# An antibody Fv against a MerR family regulator

The starting design is an antibody Fv whose heavy-chain loops rest against helices and loops of its target, a bacterial MerR family transcriptional regulator. All structures are computed, and each effect reflects how a predicted interface is rated, with nothing measured.

Target sequence: MSKVITAKEIASRFNLSYQVINRYTNAGLLQVVSKKGNIRMYDQLITEKRLKQILELINEGYPFVLIRKKIIGI

Starting design: VH: QVQLVQSGGEVKKPGASVKVSCKASGYTFDSSAVSWVRQAPGQGLEWMGWIIRFLDDIKYAQKVQGRVSMTIDTHTSTANMELRSLRSDDTAVYYCAKIFLFFSGGRLVGTIDVWGQGTTVTVSS VL: DVVMTQSPLSLPVTLGQPASISCRSSQSLVQDDGNNQLSWFQQRPGQSPRRLIYKASNRDSGVPDRFSGSGSGTDFTLKISRVEAEDVGVYYCMQNFQRPYTFGGGTKVEIK

Backbone model:
């Protein structure tokens, strides 16, 4: 079972902005697994895998809309 | 095939501004990163700055800080660099370059993998 | 900032002979995963730069196997095993270990 972490911990770990984590969460690309009060909590390994998938598509030149479609299937 | 096509060369007077554009084909700048590098005649490569959208990071070289603006228009997949208050020592070829992002040791790193053709800017009285 | 120092500044070479270019960084470029974040670029006369080597020793696609990179930590080398006329140009190293990414001063390869 992987560690459950906050959006701030994700941002720090991966050298990303908090705004990027929120944008990807709001778009359905990152999954919140629980809340601690108002603080969103994420599974570390699942989130790392998803961020790597997103990064691969960014490097291939996909716009954000198509990244969402490829990953989520909508 | 990613290609970066830059705007044409320009001749400017000291004190003027120049805007160099860089359009991606076969690729979009929506979520990616661009670096700007210049090369004065007979000189080496000088980093000017970058936009790394994945990091929400914009950084300019100290030598041009306060005179430069870098933006990305995601609708047109066009990166723009504007240099203001031009001086004769700003005469150079200006390159845009794509930053390729990857994870190394759990950290996000980038490298330059594609260069535009360059835009010659000449600043003379 | 990480300072990158190249030597020599000019390297006249006889066709068919080897060439060796040195690049030193002011600090280690080794990431926690053991990878050296060092790239080599070639700039032929009148052209934009082209990447030859990434991660110190990995040849980019379409780059001839006479080009090789080696080194670790702070000391890196680009070798051309048999120089050809098309290899004339200026070669730059670049560190991508930490921002801002910085370039060496360049090494001009010329045919004698």
């Amino acid at each position: 079972m992987s560690k459950v972490i906050t959006a701030k911990e994700i941002a720090s770990r991966f050298n990303l902005s908090y705004q990027v984590i929120n944008r990807y969460t709001n778009a359905g690309l990152l999954q919140v697994v629980s809340k601690k009060g108002n603080i969103r909590m994420y599974d570390q390994l699942i989130t790392e895998k998803r961020l790597k998938q997103i990064l691969e598509l960014i490097n291939e030149g996909y716009p954000f809309v198509l990244i969402r479609k490829k990953i989520i299937g909508i | 095939q990613v290609q970066l096509v830059q705007s044409g060369g320009e001749v400017k007077k000291p004190g003027a501004s120049v805007k160099v554009s860089c359009k991606a084909s076969g690729y979009t700048f929506d979520s990616s990163a661009v670096s700007w590098v210049r090369q004065a005649p007979g000189q080496g490569l000088e980093w000017m700055g970058w936009i790394i959208r994945f990091l929400d990071d914009i950084k300019y070289a100290q030598k041009v800080q306060g005179r430069v603006s870098m933006t990305i228009d995601t609708h047109t997949s066009t990166a723009n660099m504007e240099l203001r208050s031009l001086r004769s020592d700003d005469t150079a070829v200006y390159y845009c370059a794509k930053i390729f992002l990857f994870f190394s040791g759990g950290r996000l790193v980038g490298t330059i993998d594609v260069w535009g053709q360059g835009t010659t800017v000449t600043v003379s009285s | 900032d990480v300072v990158m120092t190249q030597s020599p500044l000019s390297l006249p070479v006889t066709l068919g002979q080897p060439a060796s270019i040195s690049c030193r960084s002011s600090q280690s470029l080794v990431q926690d995963d053991g990878n050296n974040q060092l790239s080599w670029f070639q700039q032929r006369p009148g052209q934009s730069p082209r990447r030859l080597i990434y991660k110190a020793s990995n040849r980019d696609s379409g780059v001839p196997d006479r080009f090789s990179g080696s080194g670790s930590g702070t000391d890196f080398t680009l070798k051309i095993s048999r120089v050809e006329a098309e290899d004339v140009g200026v070669y730059y190293c670049m560190q991508n270990f930490q921002r801002p990414y910085t370039f060496g001063g360049g090494t001009k390869v010329e045919i004698k």

HC and LC mark the binder's heavy and light chains, numbered sequentially rather than by an antibody scheme. CDR-H1 lies along target residues I58 to F64. In CDR-H2, HC F54 sits among target L16, Y24, L55 and I58, while CDR-H3 covers target F14 and the helix from L51 to N59. Each round mutates the baseline, meaning the best design so far, and its mutations are discarded unless the variant becomes the new baseline.

## The CDR-H2 and CDR-H3 footprint

Round 1: What do HC A33I, D56N and F102P do together with LC N96S?

Result: The variant ranks worse than the start. HC D56 hydrogen-bonds to target S17 and lies against V20, whereas the other mutated positions make little or no contact. Losing its charge or constraining CDR-H3 with proline could matter, but the variant has no reliable pose to show which.

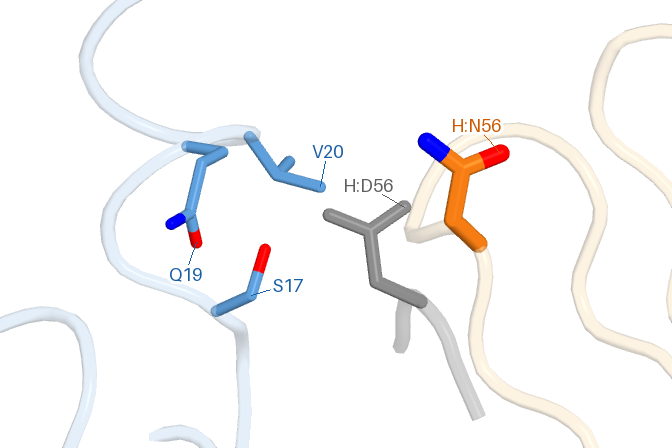
HC D56N is overlaid on the earlier pose near target S17, Q19 and V20, with the old side chain gray, the new one orange and target residues blue. Each close-up shows one of several predicted models, with close polar atoms joined by dashes; the text goes by what most predictions agree on, which may be fewer bonds.

Round 2: How does the design respond to HC R53W, F54V, L101D and G106Q?

Result: It scores below the baseline. Tryptophan removes a positive charge near target R23, but valine shrinks the well-packed HC F54, and aspartate puts a charge where HC L101 meets target L55. Lost hydrophobic contact plausibly outweighs any relief of repulsion, though the new placement is uncertain.

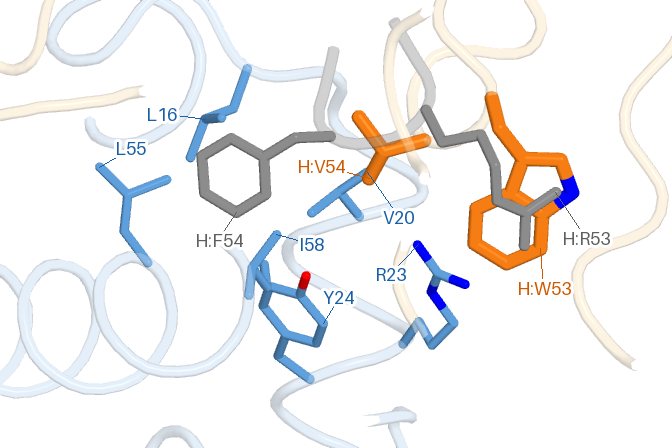
HC F54V and R53W are laid onto the earlier pose beside target L16, R23, Y24 and I58.

Round 3: What follows from HC F54Y, L55G, K98L and L108I?

Result: Predicted affinity is lower. Glycine deletes the side chain touching target L16, and tyrosine adds a hydroxyl in largely nonpolar surroundings. Either might be costly, but no dependable pose emerges to separate them from the CDR-H3 changes.

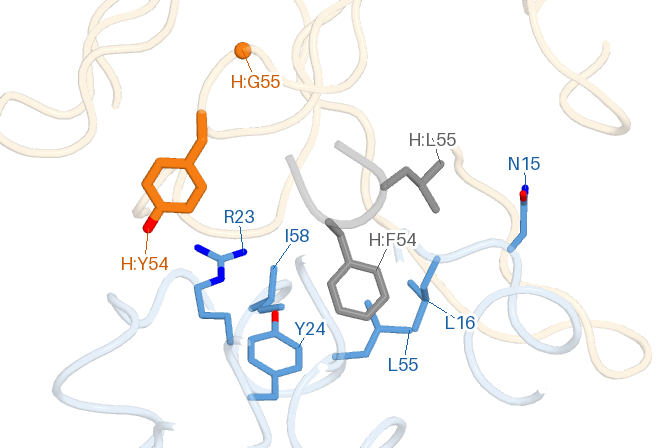
HC F54Y and L55G are superimposed on the earlier pose near target L16, Y24, L55 and I58.

Round 4: What happens with HC F102D alone?

Result: The mutation is predicted to be tolerated, ranking about level with the baseline, which stays. Both phenylalanine and aspartate only graze target L55. This suggests that the ring contributes little and that the site is exposed enough to accept a charge.

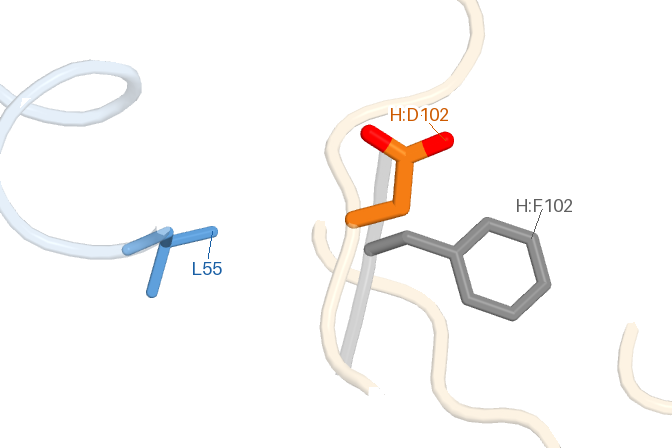
HC F102D appears beside target L55.

Round 5: And HC F103P, one position along?

Result: This one ranks worse. HC F103 nestles among target F14, L51, K52 and L55, and with proline the binder cannot be placed with confidence. Proline has far less reach and restricts the backbone, so both packing and loop shape may suffer.

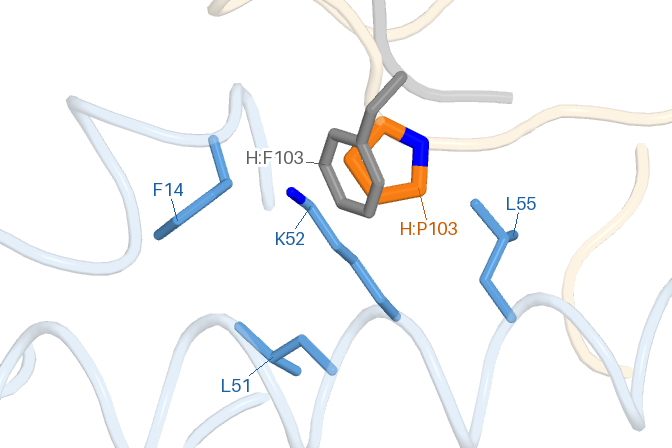
HC F103P is overlaid on the earlier pose among target F14, L51, K52 and L55.

## Around target L16 and Y24

Round 6: What is the effect of HC L55F?

Result: It is predicted to be advantageous and becomes the baseline. The leucine rests on target L16, while the larger ring also reaches target L55, apparently bridging the hydrophobic surface. Nearby, HC F54 gives up target L16 but gains a hydrogen bond from its backbone to target Y24, and HC S31 gains one to the backbone of target Y62.

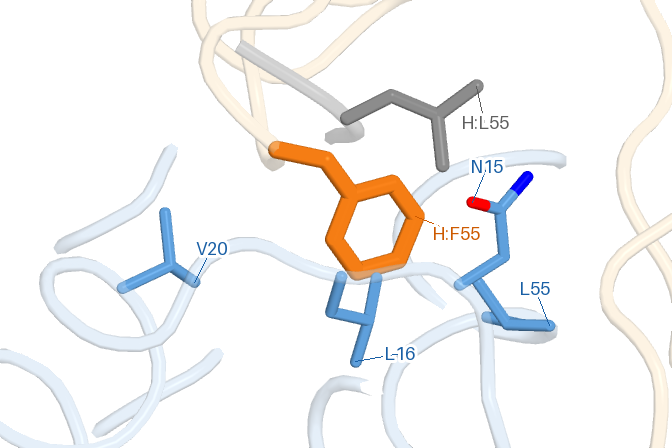
HC L55F is shown with target N15, L16, V20 and L55.

Round 7: How do HC D56N, D57E, I99F and G110P fare?

Result: They score far below the baseline. HC D56 now forms a salt bridge with target R23, which neutral asparagine cannot keep. The other positions hardly meet the target, though proline or a bulky ring could distort CDR-H3. Without a trustworthy pose, the cause stays open.

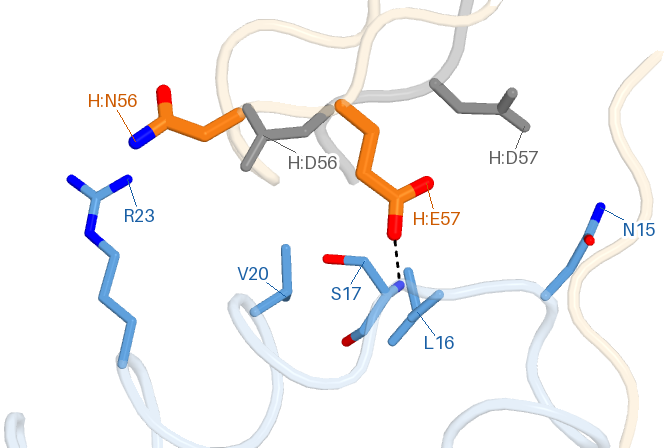
HC D56N and D57E appear near target L16, S17, V20 and R23.

Round 8: What comes of HC F54H, F103L, G105T and R107K?

Result: Predicted affinity is higher, and all four enter the baseline. HC H54 hydrogen-bonds to target Y24 through its side chain, in place of the backbone bond, and keeps target I58 while exchanging I54 for F64. A polar ring may suit this spot beside a tyrosine hydroxyl.

HC L103 retains target F14, K52 and L55 but loses L51, and HC T105 and K107 remain peripheral. HC F55 gains target V20, while the HC D56 salt bridge and the HC D30 bond to the target F64 backbone disappear, so neither seems essential. No single mutation can take the credit.

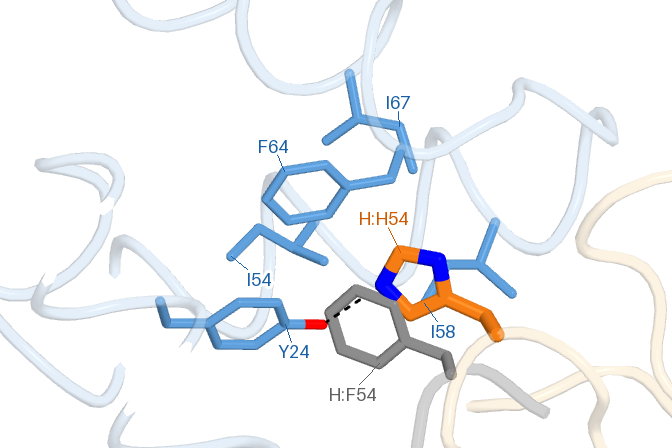
HC F54H is shown among target Y24, I54, I58, F64 and I67.

Round 9: Where do HC F55M, F100L and F102L with LC R99N leave the design?

Result: It ranks worse. HC F55 spans target L16, V20, Y24, L55 and I58, whereas methionine holds only L16, the likeliest source of the loss. HC L100 still meets target N59, and the other mutations involve only glancing contacts.

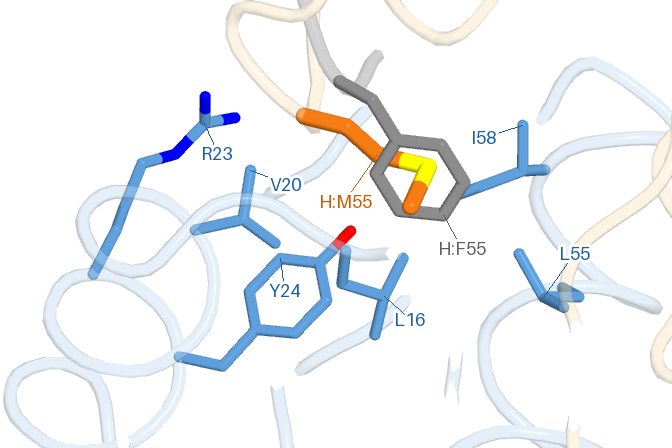
HC F55M appears with target L16, V20, Y24, L55 and I58.

Round 10: What about HC F55Y, F100Y and L103I with LC R99N?

Result: The combination scores below the baseline. HC Y55 keeps most of the ring's packing but loses target Y24, perhaps because of the added hydroxyl. HC Y100 and I103 keep their partners, and LC N99 loses a faint touch on target N15, so the contacts offer only a partial explanation.

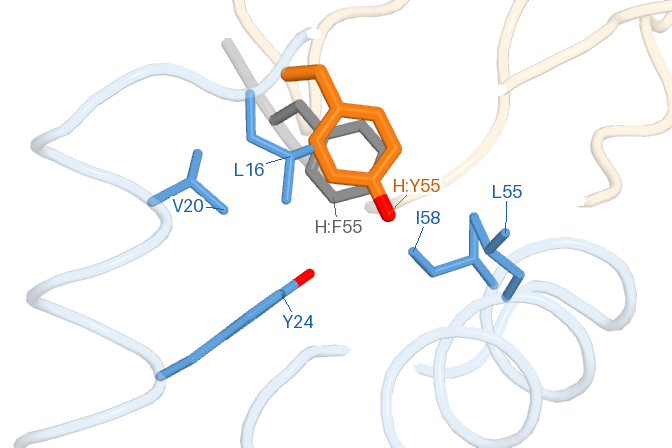
HC F55Y is drawn beside target L16, V20, Y24, L55 and I58.

## Along the target helix and its adjoining loop

Round 11: How does the design take HC D56P, F102W, L103V and L108I?

Result: The set is predicted to be severely damaging. HC L103 and L108 both lean on target L55, and their beta-branched replacements may fit it less well. Proline could also bend CDR-H2, but the variant's pose is too uncertain to tell.

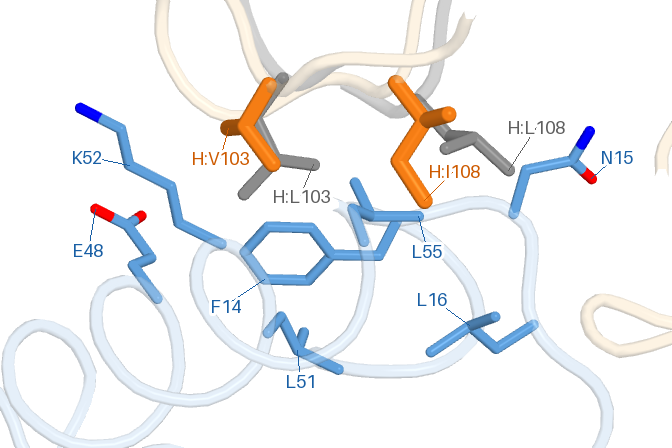
HC L103V and L108I appear near target F14, L51, K52 and L55.

Round 12: What do HC Y27S, S32H, L103V and L108F bring?

Result: Predicted affinity is much lower, with no reliable placement. Valine again shortens the side chain lying on target F14, K52 and L55, while HC position 108 grows bulkier and two lightly contacting CDR-H1 residues change. HC L103V is a recurring suspect, though it is not tested alone.

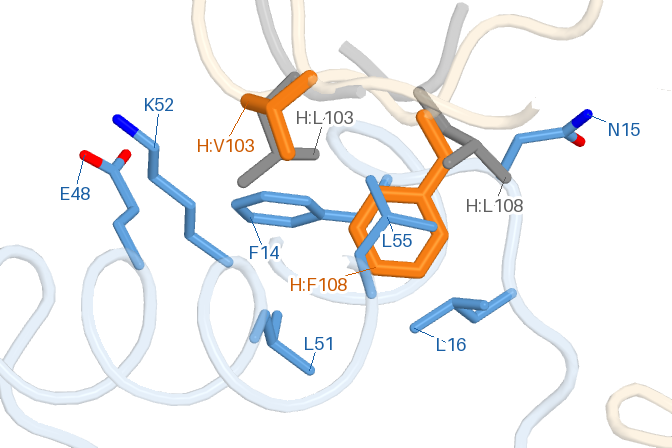
HC L108F and L103V are shown with target F14, L16, K52 and L55.

Round 13: What happens with HC S31A, F100W and F102V plus LC R99F?

Result: The variant ranks worse. HC S31 touches target I58 and hydrogen-bonds to the Y62 backbone, and alanine does neither. Since HC W100 keeps target N59 and the other sites stay marginal, the missing hydroxyl is a reasonable explanation.

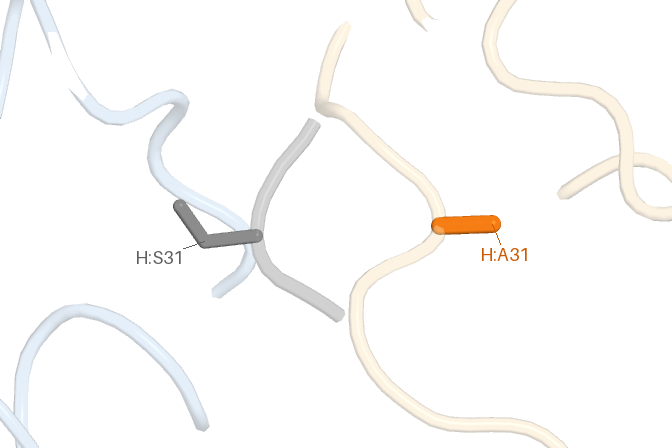
HC S31A is shown with the old binder laid onto the new pose and no target residue close enough to draw.

Round 14: How do HC H54F, F55L, I99F and L103F compare?

Result: They score far below the baseline. Three mutations restore starting residues, removing the histidine that bonds to target Y24 and the broadly packed HC F55 ring. Those losses may explain the drop, although HC I99F could contribute and the new contacts cannot be established.

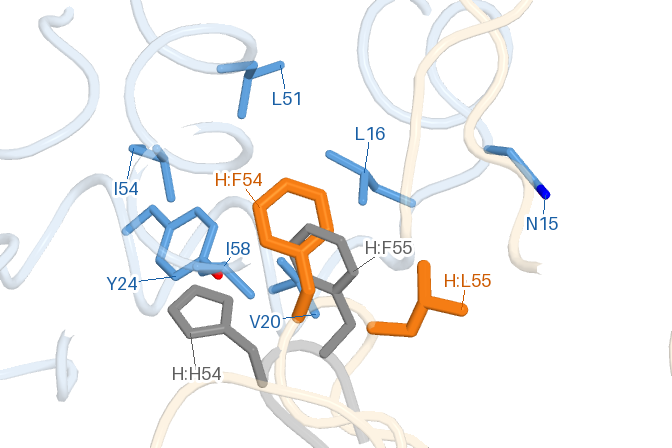
HC H54F and F55L appear among target L16, V20, Y24, I54 and I58.

Round 15: What is the outcome of HC D30N, F55I, D56Y and L101Y?

Result: The design ranks far worse and has no convincing pose. Isoleucine probably covers less surface than HC F55, and tyrosine may crowd the place where HC L101 meets target L55. Changes at HC D30, beside target P63, and at HC D56 further blur the cause.

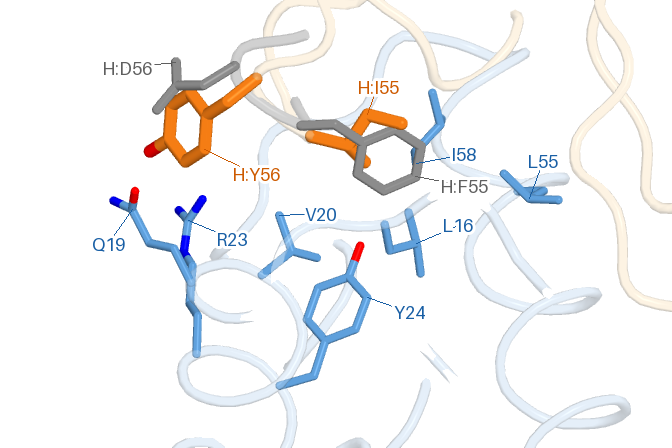
HC F55I and D56Y are overlaid on the earlier pose near target L16, Q19, V20, R23 and Y24.

Round 16: What does HC L101Q do by itself?

Result: It is predicted to be highly damaging. Glutamine preserves the backbone hydrogen bond to target N59 but loses leucine's packing against target L55. As the only mutation, it points to a need for a nonpolar side chain here that the backbone bond cannot replace.

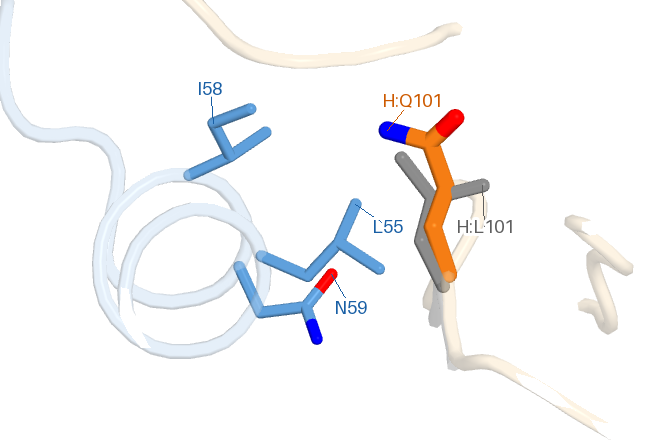
HC L101Q is drawn with target L55, I58 and N59.

Round 17: What if HC H54F, F55L and L103F come with HC F102P?

Result: Predicted affinity is far lower, and the placement is again unresolved. HC F102 only brushes target L55, though proline could disturb its neighbours. The reversions shared with round 14 suggest that the baseline's HC H54, F55 and L103 matter as a group.

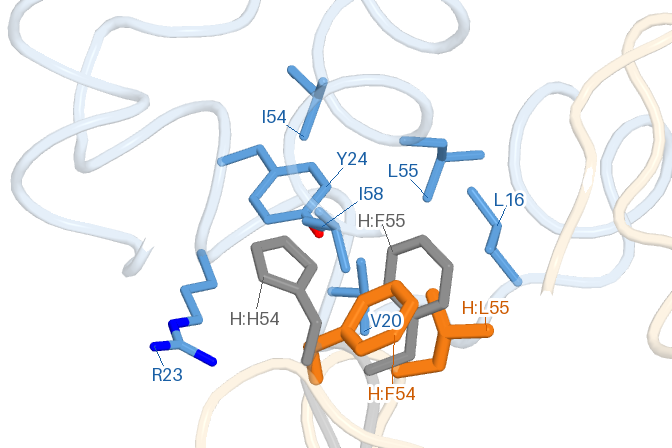
HC H54F and F55L are shown near target L16, V20, Y24, L55 and I58.

Round 18: How does the design respond to HC I99L, F100R, F102T and G106L?

Result: It scores far above the baseline and replaces it. HC R100 keeps the contact with target N59 and adds a salt bridge to E56. Where glycine only skims the surface, HC L106 lies against target R13, Q44 and E48, and its backbone hydrogen-bonds to target E48 and the F14 backbone.

HC F55 and L108 also gain target F14, while HC L99 and T102 remain at the margin. The charge pair and a better-seated loop tip probably drive the gain, but neither is tested separately.

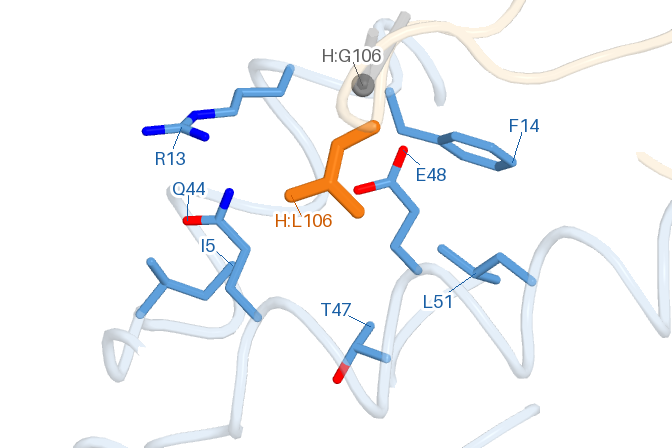
HC G106L appears among target R13, F14, Q44 and E48.

## The whole interface

The round 18 design is the best overall and ranks far better than the start, with moderate confidence in its predicted interface. It carries HC F54H, L55F, I99L, F100R, F102T, F103L, G105T, G106L and R107K, and its LC is unchanged.

Final design: VH: QVQLVQSGGEVKKPGASVKVSCKASGYTFDSSAVSWVRQAPGQGLEWMGWIIRHFDDIKYAQKVQGRVSMTIDTHTSTANMELRSLRSDDTAVYYCAKLRLTLSTLKLVGTIDVWGQGTTVTVSS VL: DVVMTQSPLSLPVTLGQPASISCRSSQSLVQDDGNNQLSWFQQRPGQSPRRLIYKASNRDSGVPDRFSGSGSGTDFTLKISRVEAEDVGVYYCMQNFQRPYTFGGGTKVEIK

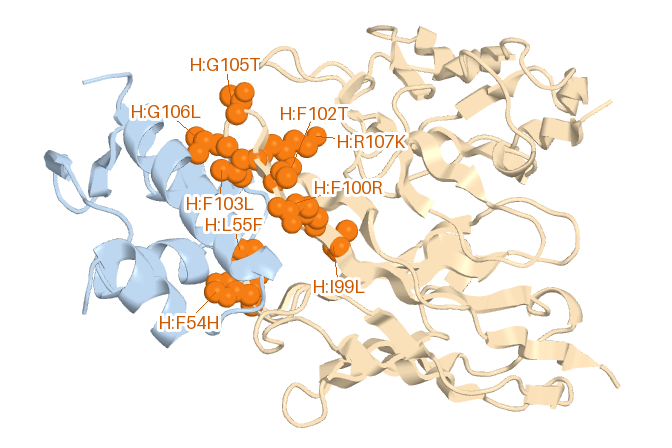
The final complex shows the target in pale blue and the binder in pale orange, with side chains that differ from the start as orange spheres.

What does this target want from a binder? The predictions favor hydrophobic coverage of target F14, L16, L55 and I58. Single mutations support phenylalanine at HC 55 and leucine at HC 101, while HC 103 appears to need a sizeable nonpolar residue such as leucine or phenylalanine. HC 102 accepts polar side chains.

With less certainty, since the mutations come in groups, the predictions favor serine at HC 31 for the target Y62 backbone, histidine at HC 54 for target Y24, arginine at HC 100 for target E56, and leucines at HC 106 and 108. They disfavor glutamine at HC 101 and proline at HC 103, along with combinations that replace HC F55, shorten HC 103 to valine or put prolines into CDR-H2 or CDR-H3.